The target is a UPF0149 family protein from a Gammaproteobacteria bacterium.

Target sequence: MSDEHEEVERRLASADLDLSGAEVHGLLCGLLCGKATDAVELWLAELFPQPEAGDLLFEECRRTLQRLHDRTLASMTDPGMGFTLLLPADQKPIRLRAQGVRDWCEGFLYGLGLAGAADDRTFSQSTKESLLDISEIARMSVDTLDENDEEEEEALMQVTEFLRVAVMLVYDELAGIRAGGHD

Starting nanobody binder, numbered sequentially: QVQLVESGGGLVQAGDSLRLSCAASGRTSRIKAMAWFRQAPGKEREFVAAIDWSDGSTYYADSVRGRFTISKDNAKNTVNLRMNSLKSEDTAIYYCAAAILKIEGPYRPQVLYGYWGQGTQVTVSS

Co-folded model of the target and the binder:
Amino acid sequence: MSDEHEEVERRLASADLDLSGAEVHGLLCGLLCGKATDAVELWLAELFPQPEAGDLLFEECRRTLQRLHDRTLASMTDPGMGFTLLLPADQKPIRLRAQGVRDWCEGFLYGLGLAGAADDRTFSQSTKESLLDISEIARMSVDTLDENDEEEEEALMQVTEFLRVAVMLVYDELAGIRAGGHD
Amino acid sequence: QVQLVESGGGLVQAGDSLRLSCAASGRTSRIKAMAWFRQAPGKEREFVAAIDWSDGSTYYADSVRGRFTISKDNAKNTVNLRMNSLKSEDTAIYYCAAAILKIEGPYRPQVLYGYWGQGTQVTVSS
Repeated sequence: MSDEHEEVERRLASADLDLSGAEVHGLLCGLLCGKATDAVELWLAELFPQPEAGDLLFEECRRTLQRLHDRTLASMTDPGMGFTLLLPADQKPIRLRAQGVRDWCEGFLYGLGLAGAADDRTFSQSTKESLLDISEIARMSVDTLDENDEEEEEALMQVTEFLRVAVMLVYDELAGIRAGGHD
Repeated sequence: QVQLVESGGGLVQAGDSLRLSCAASGRTSRIKAMAWFRQAPGKEREFVAAIDWSDGSTYYADSVRGRFTISKDNAKNTVNLRMNSLKSEDTAIYYCAAAILKIEGPYRPQVLYGYWGQGTQVTVSS
């Protein structure tokens, strides 16, 4: 079974970056939702503040992240492409998956702020509520989760699906605002 | 599986007080928080108040802060909402809800709540 989250984390670790795959993907999604100019370049600059030209492990990590960006953007622009959050795989312990959800939310909010979309004067009420919900989900407790609890599994799955839908709606709204909202 | 049953709704005049109760039954040991939401006709369901089941911390929507008080009775697995200084804007169906995931509050996201009661009507006449 392919585990893209684990692959991304291995590449990050090989480049001496102490970052989770979920956090990195959340940051990207926040930048994309906020329509940052040159989002991929801002994303990579944020992740690699001290780039080492010629380092093979750095370049492999960079290529892995470029592929993640390309697929993520494609999936956000085409509903049939199946946008998903980059999270630990379903067979991983629930505490790791829930920590991934927290990390993703923190990265997303940080990326949205970095893109300059922190001013909510033009946001719909639905978007404002989604962003507040994401900020509260970022503070979920993971240490109380039990590995064999079906109700906690269902609850985490519903939170994850909520995030997936919310991000797509925020992306679509902010794209509409930038394309047509001035004047 | 958890079942939630609300009671205490009714018709009151502006300025009156009212107390809602919600009894939880079934597999209640897993509840991390209980909350009240409300829905006025033609509006989306909105958060009113929540209480963390372990530490008793309480959280309120700004529109009700200072007027409403949420409390719990651990022995009866009951959450209560005392509503003082009622306004016509408080007219709504009030829903009790229970969350299985713990957060550090304020428990506003509806997605956290896997169990919902059927609701009790509160009508505030001016």

All structures and outcomes here are computed, and none has been confirmed by experiment.

Q: The binder's Arg30, in CDR1, forms salt bridges with target Asp149 and Glu151, while Ile103, in CDR3, rests on target Met140. Does Arg30Lys/Ile103Val give the target a stronger partner?

A: Yes, a stronger one is predicted, and this mutant becomes the template. Lys30 pairs with target Asp146, Asp149 and Glu152, while Val103 keeps the Met140 contact. Lysine may suit this acidic patch better, though neither mutation is tested alone.

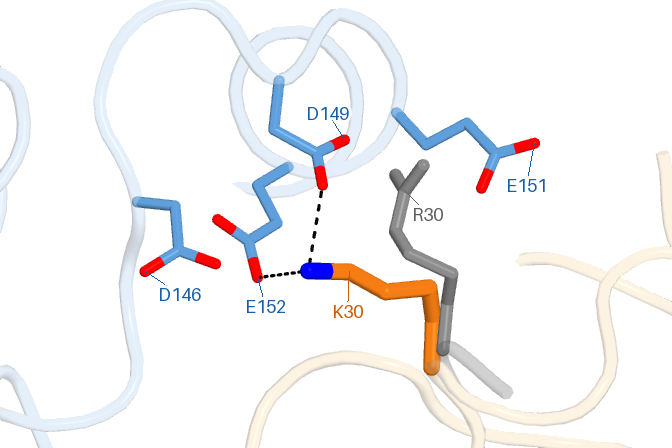
Arg30Lys near target Asp146, Asp149, Glu151 and Glu152, with the old side chain gray, the new one orange and target residues blue. The close-ups each come from a single predicted structure, whose polar contacts are dashed; the discussion ignores those that don't recur across predictions.

Q: In CDR3, Val111 lies against target Gln158, Val159 and Phe162, and Tyr115 hydrogen-bonds to target Glu151. Could Val111Thr/Tyr115Glu boost affinity?

A: No, it is predicted to reduce binding, so the template stays. Thr111 retains only Phe162, and Glu115 puts a negative charge beside Glu151. Lost hydrophobic contact and repulsion could both contribute.

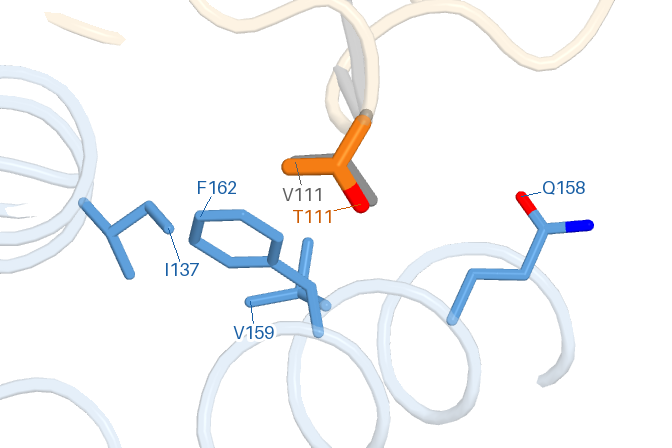
Val111Thr with target Ile137, Gln158, Val159 and Phe162.

Q: Ile100, in CDR3, touches target Glu151, Glu152 and Ala155. After Ile100Leu, does the binder attach better?

A: No, it is modelled to attach about as before, and the template is unchanged. Leu100 touches only Glu151, but the binder's Gly105 gains a backbone hydrogen bond to target Arg139, so losses and gains may cancel.

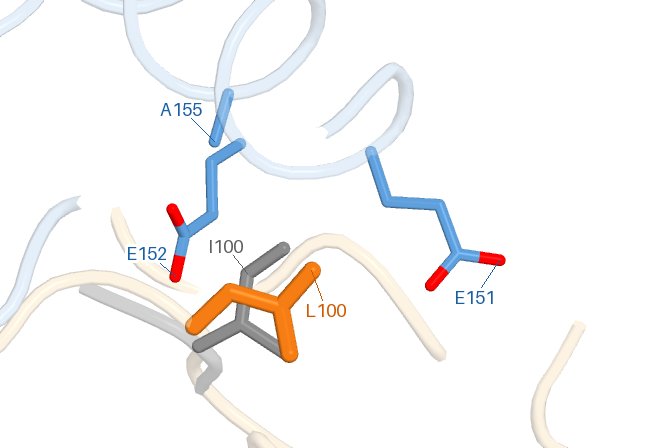
Ile100Leu with target Glu151, Glu152 and Ala155.

Q: CDR3's Pro106 leans on target Glu136, and Val111 on the patch around target Phe162. Would Pro106Ile/Val111Pro hurt the binder's grip?

A: Yes, predicted binding weakens greatly, and the mutant is dropped. Pro111 keeps valine's neighbours, and Ile106 makes a backbone hydrogen bond to Glu136, but the binder's Arg108 loses its own. Removing one proline and adding another may distort the loop.

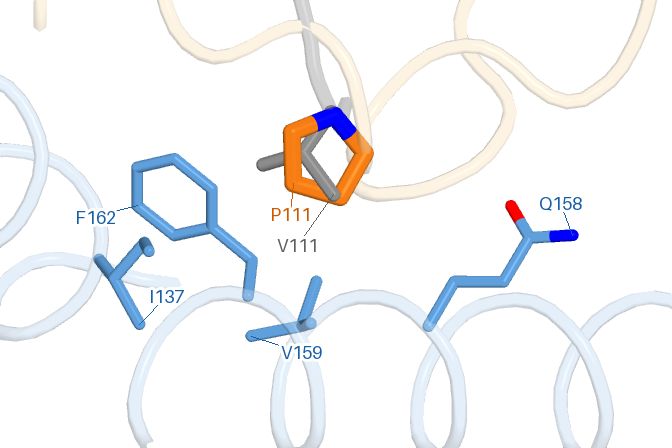
Val111Pro with target Ile137, Gln158, Val159 and Phe162.

Q: Leu101, in CDR3, nestles against target Met140 and Ala155. Is complex formation favoured or disfavoured by Leu101Phe?

A: Strongly disfavoured in the prediction, so leucine stays. The ring additionally reaches target Leu145, Leu156 and Val159, while the binder's Ile100 loses target Glu151. More contact need not mean a better fit: phenylalanine may be too bulky for this hydrophobic pocket.

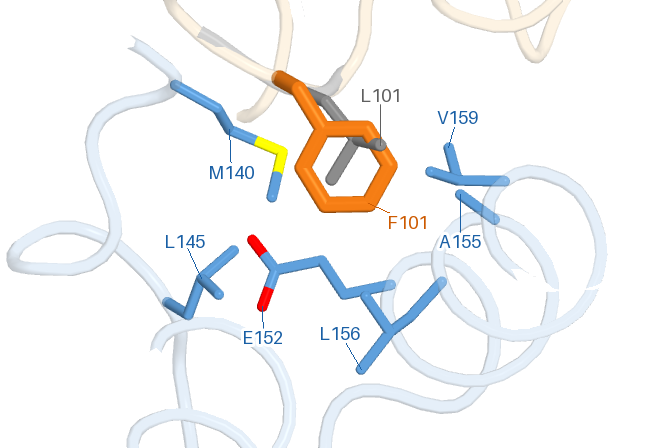
Leu101Phe among target Met140, Leu145, Ala155, Leu156 and Val159.

Q: Ile100 touches target Glu151, Glu152 and Ala155, while CDR3's Gly114 has no consistent partner. Does Ile100Leu/Gly114Ser make a stronger partner than the template?

A: Yes, the prediction is stronger, and both mutations enter the template. Leu100 again keeps only Glu151, and Ser114 just grazes Ala155. Since Ile100Leu alone was neutral, serine probably makes the difference. Its contacts explain little, but replacing a flexible glycine may steady the loop.

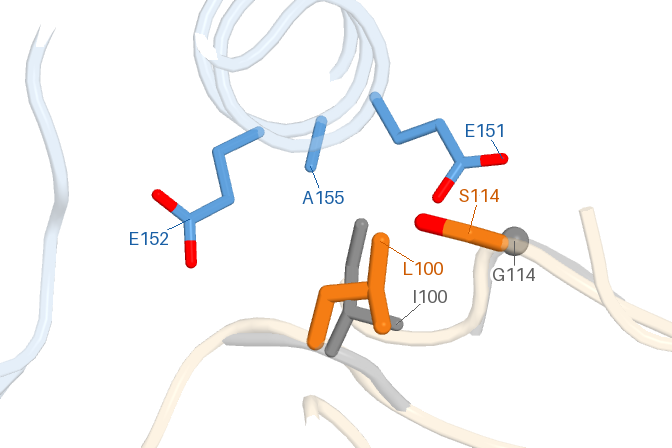
Ile100Leu/Gly114Ser with target Glu151, Glu152 and Ala155.

Q: Lys32, in CDR1, sits against target Thr144. Could Lys32Tyr raise affinity?

A: No, predicted binding stays level, and lysine is kept. Tyr32 also meets Thr144, while the binder's Lys30 trades its salt bridge with target Asp149 for a hydrogen bond to Thr144's backbone. The exchange seems roughly even.

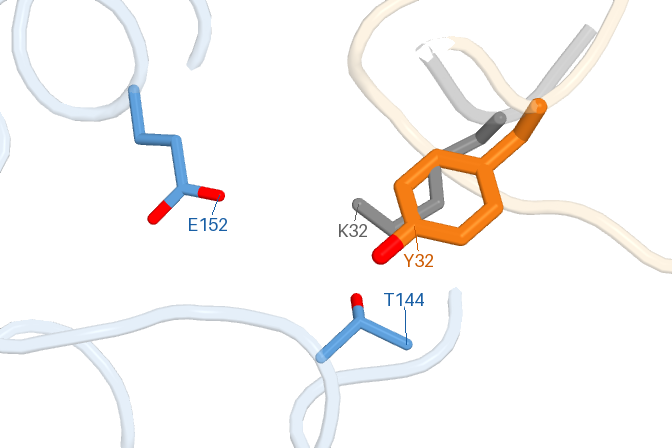
Lys32Tyr with target Thr144 and Glu152.

Q: Pro109, in CDR3, contacts target Asp133 and Glu136. Does the binder attach better after Pro109His?

A: No, it is predicted to attach less well, and the template stands. His109 hydrogen-bonds to Asp133 and reaches target Phe162, but no longer touches Glu136. Its larger ring may keep the loop from settling against that glutamate.

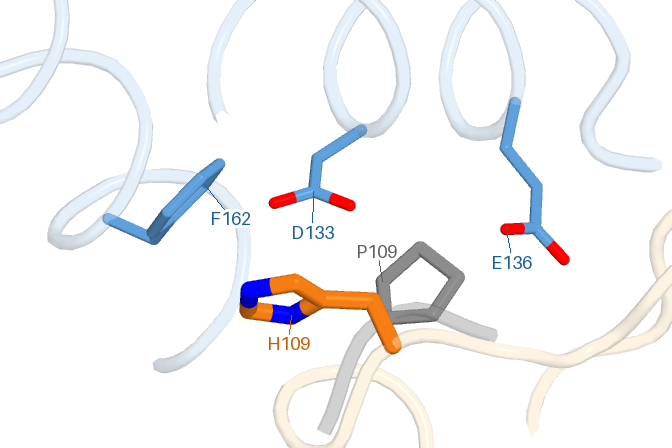
Pro109His with target Asp133, Glu136 and Phe162.

Q: Take the same proline, against target Asp133 and Glu136. Would Pro109Gly loosen the binder's grip?

A: No, the modelled grip improves, and this is the new template. Gly109 makes a backbone hydrogen bond to Glu136. Proline has no backbone NH to donate; histidine has one, but perhaps only glycine is small or flexible enough to use it here.

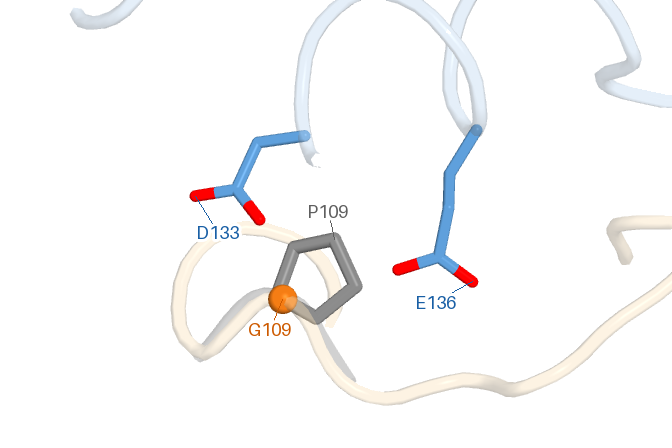
Pro109Gly with target Asp133 and Glu136.

Q: The binder's Pro106 also rests on target Glu136. Does Pro106Gly favour or disfavour the complex?

A: Neither; predicted formation is essentially unaffected, so proline remains. Gly106 only brushes Glu136 and target Arg139, and the binder's Glu104 swaps its salt bridge with Arg139 for backbone hydrogen bonding. This proline's ring appears dispensable.

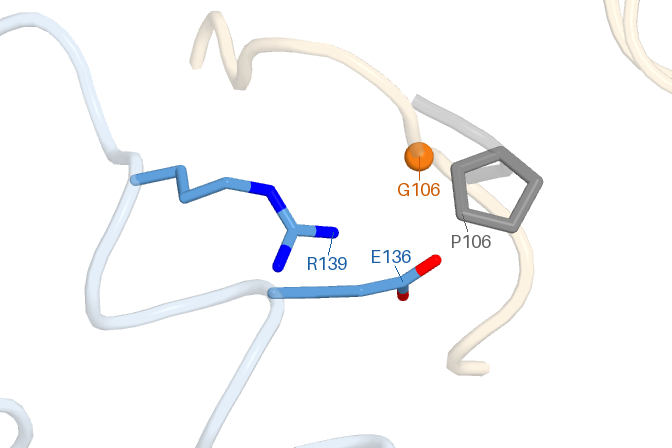
Pro106Gly with target Glu136 and Arg139.

Q: Beside Pro106, the binder's Tyr107 hydrogen-bonds through its backbone to target Glu136. Does Pro106Arg/Tyr107Lys offer the target a stronger partner?

A: No, a far weaker one is predicted, and it is set aside. Both new residues bond to Glu136 through their backbones, but the binder's Arg108 and Gly109 stop doing so. The added charges form no salt bridges and may disturb the turn around Glu136.

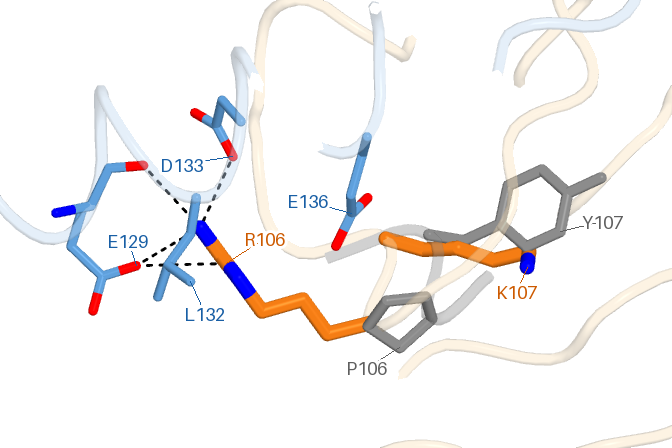
Pro106Arg/Tyr107Lys with target Glu129, Leu132, Asp133 and Glu136.

Q: Leu101 touches target Met140 and Ala155, and CDR3's Arg108 makes a backbone hydrogen bond to target Glu136. Could Leu101Ile/Arg108Asp boost binding?

A: No, computed binding falls, and the template holds. Ile101 keeps leucine's partners, whereas Asp108 loses the hydrogen bond and sits near target Asp133 and Glu136. Repulsion is plausible, although isoleucine's different shape could also matter.

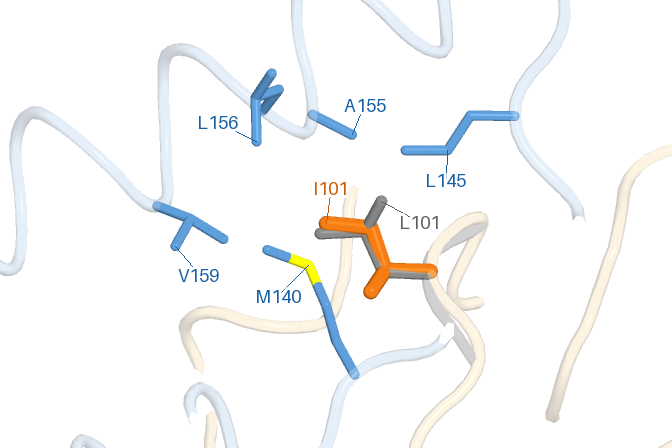
Leu101Ile among target Met140, Leu145, Ala155, Leu156 and Val159.

Q: Val111 touches target Gln158, Val159 and Phe162, now also bonding to Gln158 through its backbone, while Ser114 skims target Ala155. After Val111Leu/Ser114Asn, does the binder attach better?

A: No, much less well in the model, so neither is kept. Leu111 trades Gln158 for target Asp133, Asn114 makes only glancing contact, and the binder's Tyr113 loses its backbone bond to Gln158. The larger side chains may push the loop off this helix.

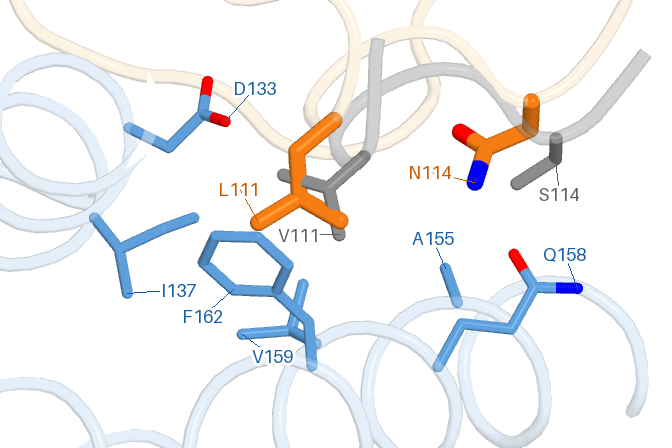
Val111Leu/Ser114Asn with target Asp133, Ala155, Gln158, Val159 and Phe162.

Q: Lys30 pairs with target Asp146, Asp149 and Glu152, and CDR3's Tyr113 makes a backbone hydrogen bond to target Gln158. Would Lys30Asn/Tyr113Leu hurt the grip?

A: Yes, predicted binding weakens sharply, and the template is retained. The model cannot place this mutant reliably, so its contacts are unknown. Asparagine cannot form lysine's salt bridges, but losing the tyrosine may matter too.

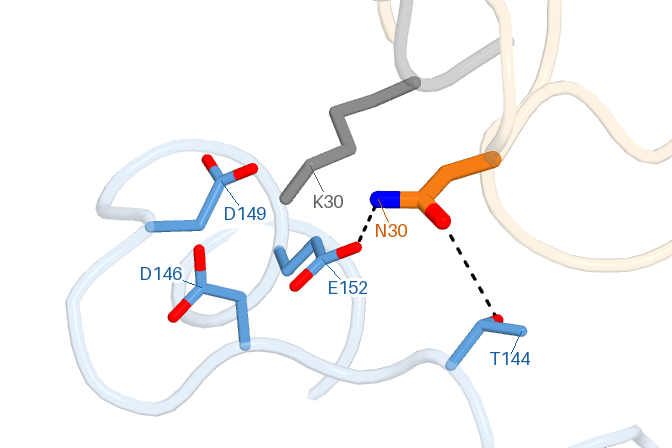
Lys30Asn with target Thr144, Asp146, Asp149 and Glu152.

Q: Leu101 lies against target Met140 and Ala155, and CDR3's Gly105 lightly touches target Glu136. Is complex formation favoured or disfavoured by Leu101Pro/Gly105Val?

A: Heavily disfavoured in the prediction, and the mutant is discarded. No dependable binding arrangement emerges. Both mutations restrict the backbone, so either might prevent CDR3 from adopting its bound shape.

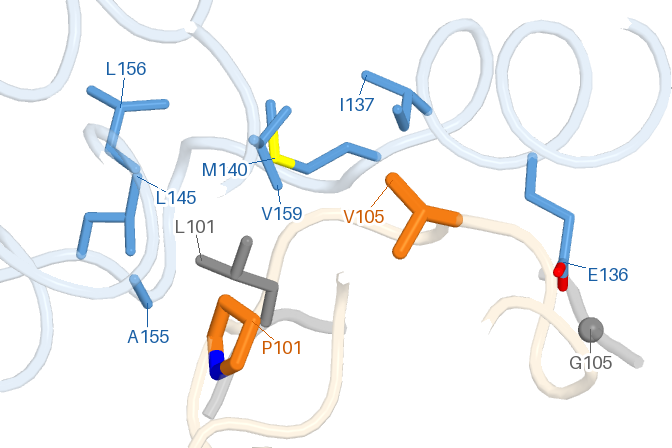
Leu101Pro/Gly105Val overlaid on the template's pose, with target Glu136, Met140, Ala155 and Val159.

The best design overall carries Arg30Lys/Ile100Leu/Ile103Val/Pro109Gly/Gly114Ser. It is predicted to bind far better than the starting nanobody, with a confidently modelled interface.

Final sequence: QVQLVESGGGLVQAGDSLRLSCAASGRTSKIKAMAWFRQAPGKEREFVAAIDWSDGSTYYADSVRGRFTISKDNAKNTVNLRMNSLKSEDTAIYYCAAALLKVEGPYRGQVLYSYWGQGTQVTVSS

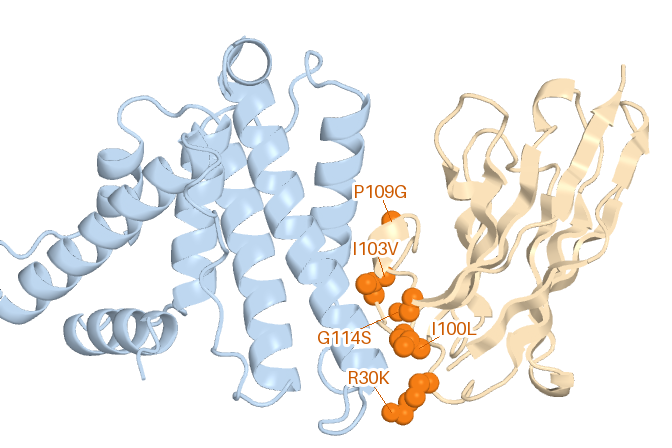
The final complex, with the target pale blue, the binder pale orange and side chains that differ from the start as orange spheres.

For this target, the predictions favour a positive residue at binder position 30, facing the acidic Asp146, Asp149 and Glu152. They favour modest aliphatic side chains on the hydrophobic surfaces: Leu101 against target Met140 and Ala155, Val103 against Met140, and Val111 against Val159 and Phe162. Binder residues 107 to 109 should offer their backbone to target Glu136, with glycine preferred at 109. Serine appears useful at 114, and the binder's Tyr113 and Tyr115 hold hydrogen bonds to target Gln158 and Glu151. Binder positions 32, 100 and 106 each tolerate some change.

The predictions argue against aromatic bulk at binder positions 101 and 109. Less certainly, because these mutations came in pairs, they discourage acidic residues at 108 and 115, replacing Val111, stripping the charge from 30, crowding positive charges into 106 and 107, and adding prolines to CDR3.